A binder for this site on ThiS, a bacterial sulfur carrier protein, faced two chemical tasks at once. It had to cover a patch of small nonpolar side chains, largely alanine and valine, while accommodating the arginines and exposed backbone groups beside them. Burying nonpolar surface is generally favorable, but burying a polar group is costly unless a new partner replaces the water it loses.

The target sequence was: MMTANNGETTGHYPTTTVNGEPYDPSGNETILDLVSARIGKTLRADGRTVDGSPLGIAVAINGAVIRRAQWAATPVRGVIDVVTAVQGG

The starting binder, a nanobody, was: QLQLVESGGGLVQAGGSLRLSCTASGSTYDMGWFRQGPGKEREFVAVIFTDDGLAYYVDSVKGRFTISRDNAKNTLYLQMNSLKSEDTAVYYCAAFSPSSIGPEYWGKGTRVTVSS

Every structure and binding outcome described here came from computational prediction, not measurement. Residues are numbered sequentially along each chain, without an antibody numbering scheme.

In the starting model, the binder's Phe44, Val47, Phe49 and Phe96 gathered around target Val65, while binder Tyr56 covered a neighboring nonpolar patch. Binder Asp30 formed a salt bridge with target Arg67, and binder Asp51 and Asp52 paired with target Arg68. Each trial mutated the running best and was compared with it.

## Trial 1: Ser100Asp

Binder Ser100 only grazed target Arg67 and Gln70. Changing it to aspartate was predicted to be very harmful, and the starting design remained the running best. No reliable binding pose emerged, so contacts could not explain the loss. Evidently, placing an acid near an arginine did not guarantee a gain.

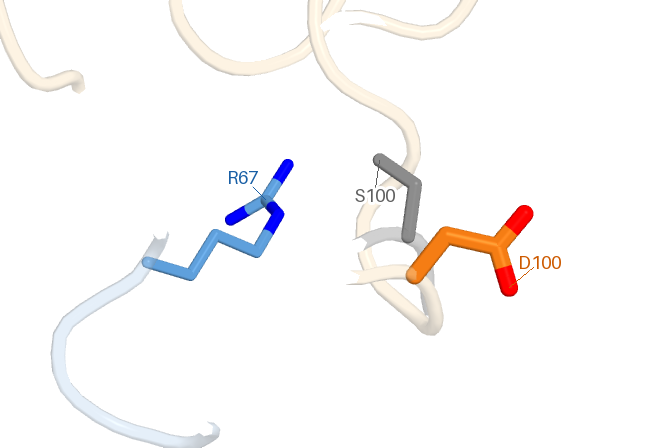
Ser100Asp near target Arg67, with the old side chain in gray, the new one in orange and the target in blue. Throughout, dashed lines are the polar contacts of just the one model drawn; the description keeps to bonds found in a majority of the models.

## Trial 2: Val47Ile and Ser97Thr

Binder Val47 rested against target Val65, and binder Ser97 made a backbone hydrogen bond with target Arg67. Although each mutation added just one carbon, predicted affinity fell sharply, and both were discarded. The complex could not be modelled with confidence. Threonine's branching may have disturbed its loop, but neither mutation was tested alone.

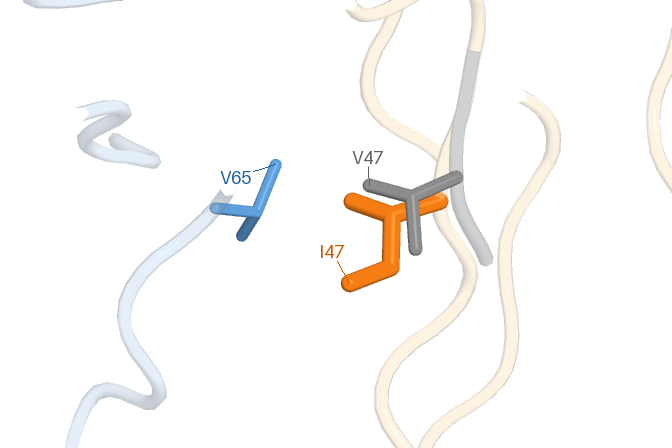
Val47Ile beside target Val65.

## Trial 3: Phe49Val, Asp51Ser and Ile101Gly

Binder Phe49 touched target Val65, while binder Asp51 paired with target Arg68 and made a backbone hydrogen bond with Arg48. Binder Ile101 lay against target Ile66 and Gln70 and bonded to Arg67, backbone to backbone. The variant came out far behind in the prediction and was dropped. Its pose was uncertain, but removing nonpolar bulk and a charge together plausibly cost too much.

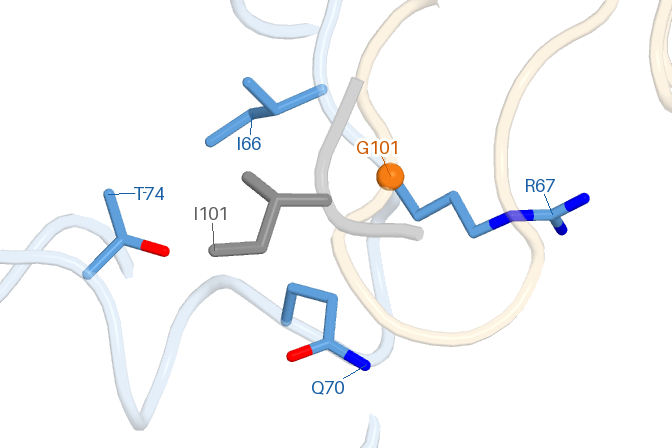
Ile101Gly with target Ile66, Arg67, Gln70 and Thr74.

## Trial 4: Leu54Asp

Binder Leu54 made a nonpolar contact with target Ala85. With aspartate there, predicted affinity fell steeply, so leucine stayed. No dependable pose was found. A likely reason was that alanine's methyl group could offer a carboxylate nothing in return for lost water.

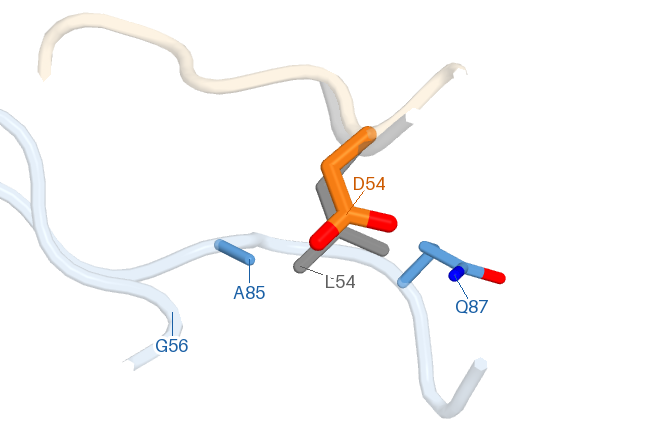
Leu54Asp near target Gly56, Ala85 and Gln87.

## Trial 5: Asp30Thr, Asp51Ser and Gly102Met

The binder's Asp30 and Asp51 formed salt bridges with target Arg67 and Arg68, respectively, and its Gly102 brushed target Val65 and Ile66. The combination was predicted to be strongly harmful and was rejected. The binder could not be placed reliably, perhaps because it had lost two acids facing a positive surface, though the bulky methionine may also have mattered.

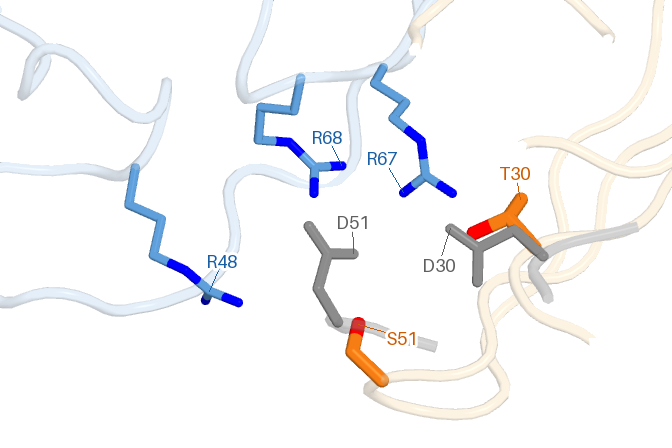
Asp51Ser and Asp30Thr with target Arg48, Arg67 and Arg68.

## Trial 6: Leu54Ile, Ala55Pro and Ser100Thr

Binder Leu54 contacted target Ala85, binder Ala55 shared a backbone hydrogen bond with target Val86, and binder Ser100 skimmed target Arg67 and Gln70. In the prediction, this variant finished far behind the running best and was set aside. It gave no trustworthy pose. Proline was a reasonable suspect, since it lacks an amide hydrogen and restricts the backbone shapes available for pairing.

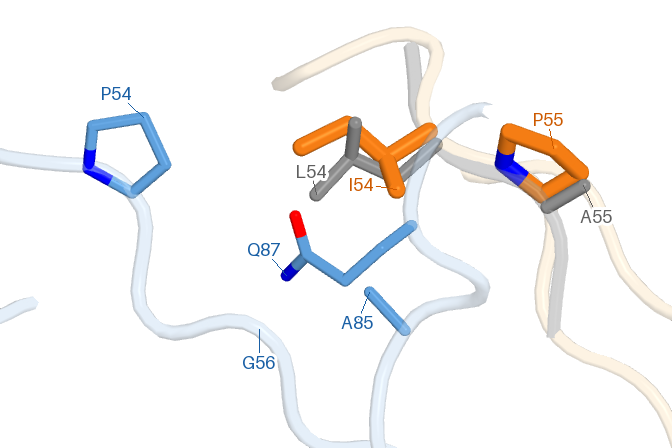
Leu54Ile and Ala55Pro near target Pro54, Gly56, Ala85 and Gln87.

## Trial 7: Ser100Asp and Ile101Leu

Binder Ser100 had only glancing contacts, whereas its neighbor Ile101 leaned on target Ile66 and Gln70 and bonded to the backbone of Arg67. Predicted affinity fell heavily, leaving the starting design in place. No convincing complex emerged. Because Ser100Asp alone had behaved similarly, the result said little about leucine.

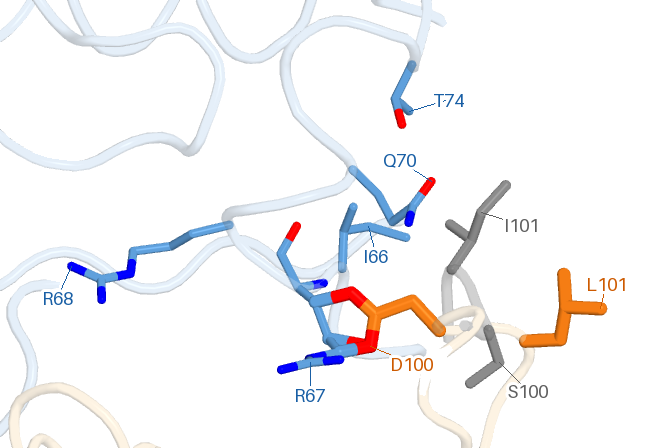
Ile101Leu and Ser100Asp with target Ile66, Arg67, Arg68 and Gln70.

## Trial 8: Val47Trp, Ile101Ser and Glu104Gln

Binder Val47 touched target Val65, binder Ile101 engaged target Ile66, Arg67 and Gln70, and binder Glu104 had no consistent partner. Together the mutations were predicted to be helpful, and the variant became the running best.

Binder Trp47 kept the contact with target Val65, whose backbone now formed a hydrogen bond with binder Gln104. Binder Ser101 retained only a light touch on target Arg67. Elsewhere, binder Phe49 gained contacts with target Ala58 and Arg68, and binder Phe34 met target Gly63, which lost its backbone bond to binder Phe44. The larger aromatic surface and new hydrogen bond may have outweighed the losses, but no single mutation could be credited.

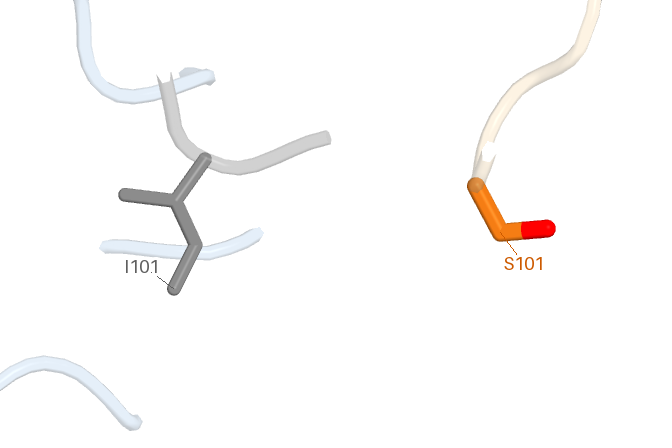
Ile101Ser, with no target residue close enough to be drawn.

## Trial 9: Ala55Ile, Tyr56His and Ser101Trp

Binder Tyr56 covered target Gly56, Ile57, Ala58, Val83, Thr84 and Ala85 and hydrogen-bonded to Arg68. Binder Ala55 paired with the backbone of target Val86, and binder Ser101 grazed target Arg67. The three mutations brought a large fall in predicted affinity, and none was kept. The pose was unresolved. Histidine, being smaller and more polar, probably suited the patch less well than tyrosine, although the other mutations could have contributed.

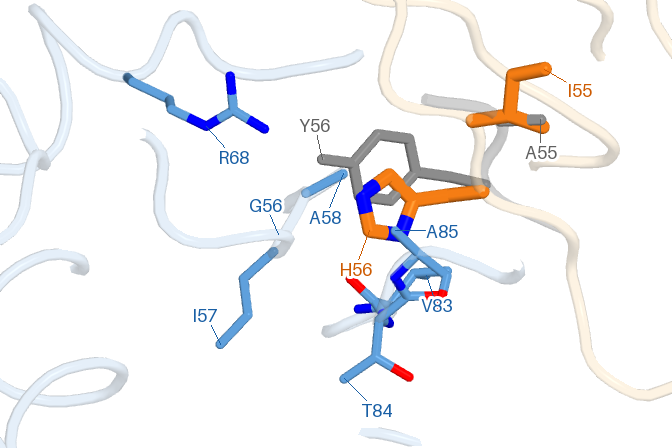
Tyr56His and Ala55Ile with target Gly56 to Ala58, Arg68 and Val83 to Ala85.

## Trial 10: Leu54Ile, Ala55Pro and Gln104Asn

The binder's Leu54 touched target Ala85, and its Ala55 and Gln104 bonded to the backbones of target Val86 and Val65, respectively. This set was predicted to be very harmful and was discarded. With no credible pose to inspect, suspicion again rested on proline, or on its isoleucine neighbor, both shared with trial 6. Asparagine may also have been too short to keep glutamine's bond.

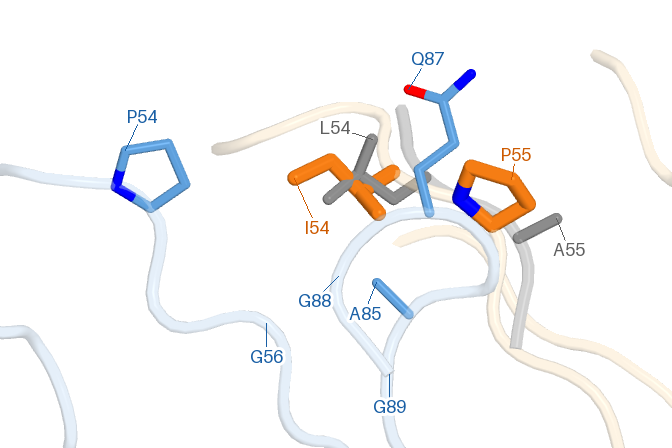
Leu54Ile and Ala55Pro near target Pro54, Gly56, Ala85 and Gln87 to Gly89.

## Trial 11: Tyr56Arg, Ser97Gly and Ser99Ala

Binder Tyr56 spanned the nonpolar patch and bonded to target Arg68. Binder Ser97 now only brushed target Arg67, with which binder Ser99 made a backbone hydrogen bond. The variant came out far behind in the prediction and was not retained. Its placement was unreliable. Arginine would have brought positive charge onto nonpolar surface beside another arginine, and glycine may have loosened the loop.

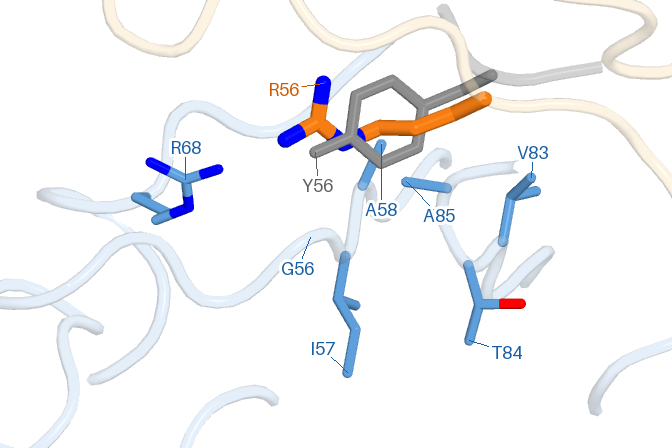
Tyr56Arg with target Gly56 to Ala58, Arg68 and Val83 to Ala85.

## Trial 12: Asp52Tyr and Pro103Ala

Binder Asp52 touched target Pro54 and formed a salt bridge with Arg68, while binder Pro103 just reached target Arg67. Predicted affinity fell markedly, so the trial 8 design remained the running best. No clear binding mode appeared. Loss of the salt bridge was one plausible cause, and loss of proline's rigidity another.

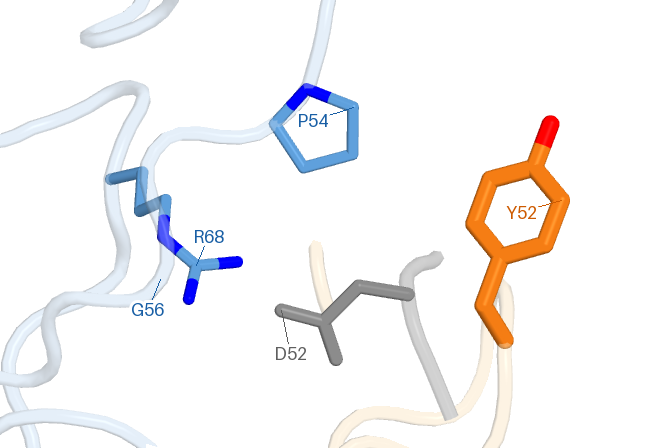
Asp52Tyr beside target Pro54, Gly56 and Arg68.

## Trial 13: Tyr29Asp

Binder Tyr29 had no persistent contact with the target. When it became aspartate, predicted affinity rose, and the mutation joined the running best. The new residue had no persistent partner either, so contacts did not explain the gain. Longer-range attraction to the target's arginines was one possibility.

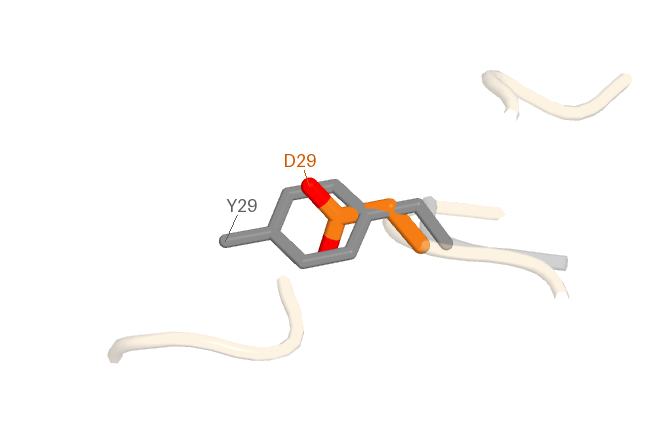
Tyr29Asp, with no target residue near enough to be shown.

## Trial 14: Phe96Arg and Gly102His

Binder Phe96 lay against target Val65 and Arg67, and binder Gly102 made a backbone hydrogen bond with that arginine. The pair was predicted to be severely harmful and was dropped.

Binder Arg96 bonded to the backbone of target Val65 but pressed against target Arg67, bringing like charges together. Binder His102 had no stable contact. The binder's Ser99 and Ser100 also lost their backbone bonds to target Arg67, and its Arg42 lost a bond to target Gly63. Repulsion and a disturbed loop probably outweighed the new hydrogen bond.

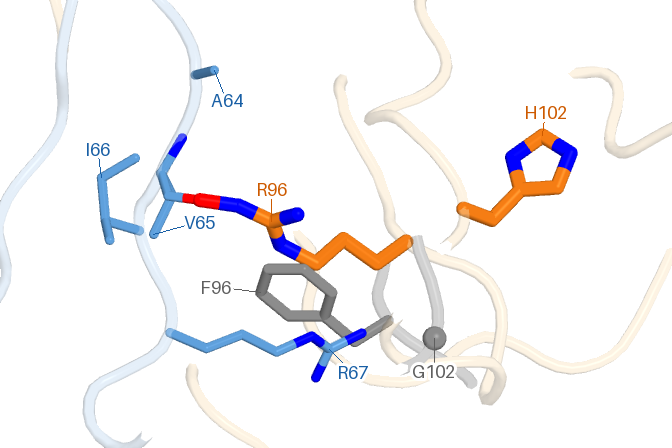
Phe96Arg and Gly102His with target Ala64, Val65, Ile66 and Arg67.

## Trial 15: Trp47Val, Ala55Pro and Phe96Leu

Binder Trp47 and Phe96 both contacted target Val65, the latter also touching target Arg67, while binder Ala55 paired with target Val86. The prediction put this variant far behind, and the running best stood. No pose could be trusted. Removing two aromatic side chains may have uncovered target Val65, though the proline confounded that reading.

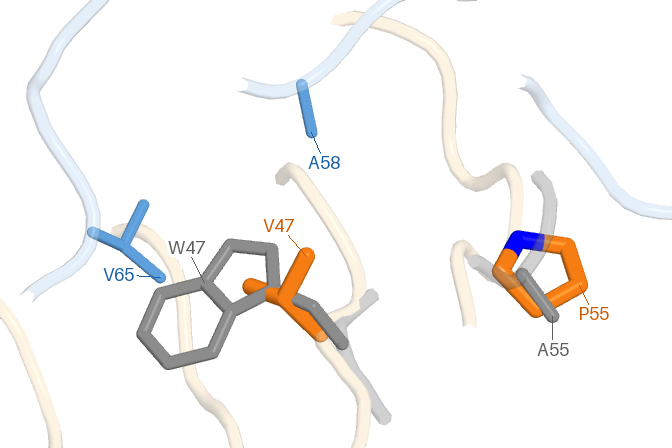
Ala55Pro and Trp47Val with target Ala58 and Val65.

## Trial 16: Ala55Leu and Ser101Glu

Binder Ala55 bonded to target Val86 through their backbones, and binder Ser101 lightly touched target Arg67. The variant came out ahead in the prediction and became the running best. Binder Leu55 preserved the backbone bond, showing that a larger side chain could fit, while binder Glu101 still only grazed target Arg67. These unchanged contacts left the gain unexplained, although extra negative charge near the arginine may have helped.

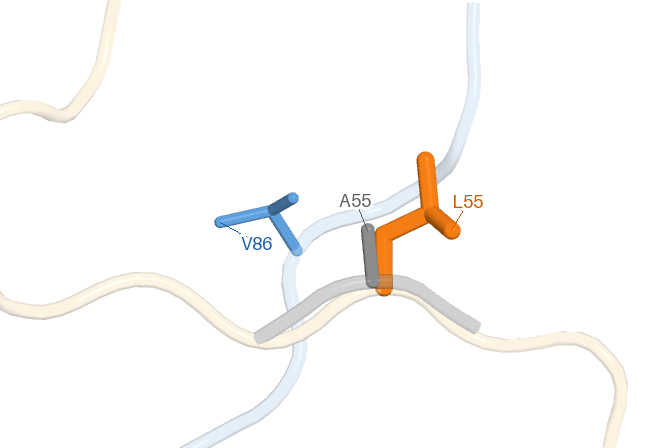
Ala55Leu beside target Val86.

## Trial 17: Tyr56Leu and Ser97Tyr

Binder Tyr56 combined broad packing with a hydrogen bond to target Arg68, whereas binder Ser97 scarcely met target Arg67. Predicted affinity fell sharply, and neither mutation was carried forward.

Binder Leu56 touched the same nonpolar patch but lacked the hydrogen bond. Target Arg67 gained a backbone bond with binder Tyr97 and a salt bridge with binder Asp29, and binder Phe49 reached target Ile57. However, the binder's Phe44, Leu54 and Tyr57 lost contact with target Ala60, Ala85 and Val86, respectively. The original tyrosine's ring and hydroxyl may have helped seat the whole interface, though the two mutations were not separated.

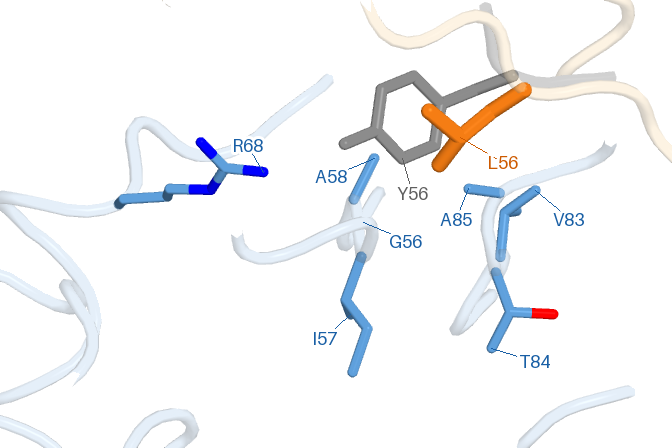
Tyr56Leu with target Gly56 to Ala58, Arg68 and Val83 to Ala85.

## Trial 18: Phe96Arg and Gly102His

The mutations of trial 14 were applied to the newer running best, where binder Phe96 still contacted target Val65 and Arg67, and binder Gly102 still bonded to that arginine. They were again predicted to be very harmful and were rejected.

As before, binder Arg96 bonded to the backbone of target Val65 while crowding Arg67, and binder His102 found no lasting partner. Binder Arg42 lost its bond to target Gly63, binder Trp106 shifted from target Ala64 to Gly63, and binder Phe49 gained contact with target Val65. The repeated loss was consistent with charge repulsion and a missing backbone bond.

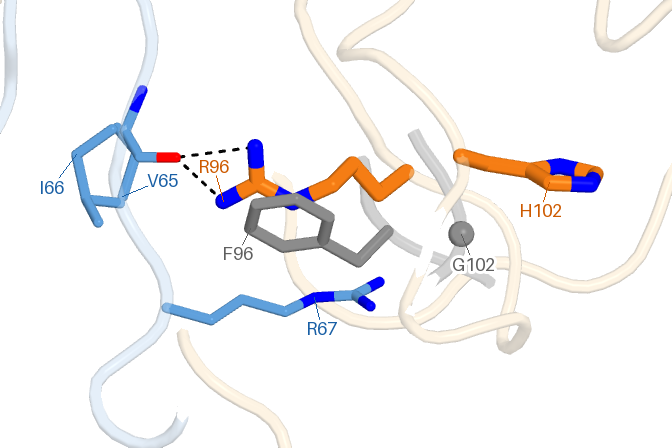
Phe96Arg and Gly102His with target Val65, Ile66 and Arg67.

## The overall best design

The trial 16 design was the best overall, far ahead of the start in the prediction and with a confidently modelled interface. Relative to the start, it carried Tyr29Asp, Val47Trp, Ala55Leu, Ile101Glu and Glu104Gln.

Its sequence was: QLQLVESGGGLVQAGGSLRLSCTASGSTDDMGWFRQGPGKEREFVAWIFTDDGLLYYVDSVKGRFTISRDNAKNTLYLQMNSLKSEDTAVYYCAAFSPSSEGPQYWGKGTRVTVSS

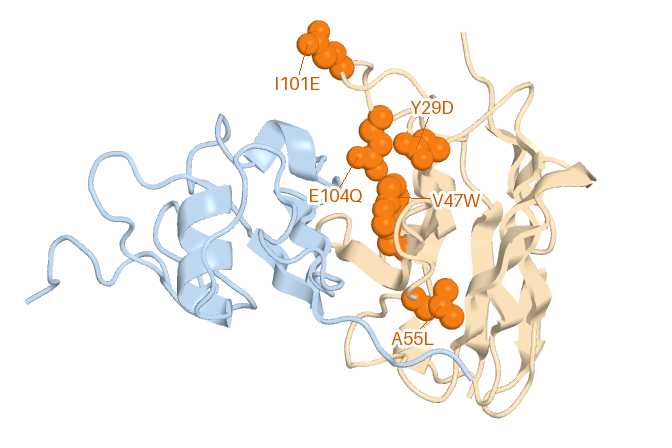
The final complex, with the target in pale blue, the binder in pale orange and side chains that differ from the start as orange spheres.

The predictions favored aromatic side chains at binder positions 34, 44, 47 and 96 around target Val65, with glutamine at binder position 104 bonding to that valine's backbone. On the neighboring patch they favored binder Tyr56, which both packed and hydrogen-bonded, supported by nonpolar Phe49 and Leu54 and by a residue at 55 able to pair with the backbone of target Val86. Acids at binder positions 51 and 52 matched target Arg68, with the former also reaching Arg48, while binder Ser99 and Gly102 held target Arg67 through backbone bonds.

The clearest things to avoid in the binder were aspartates at 54 and 100, each predicted to be very harmful alone, even though designs with acids at 29 and 101 came out ahead. On the less direct evidence of combined mutations, the predictions also disfavored proline at 55, replacing Tyr56, removing the acids at 51 or 52, and putting arginine at 96 together with a bulky residue at 102.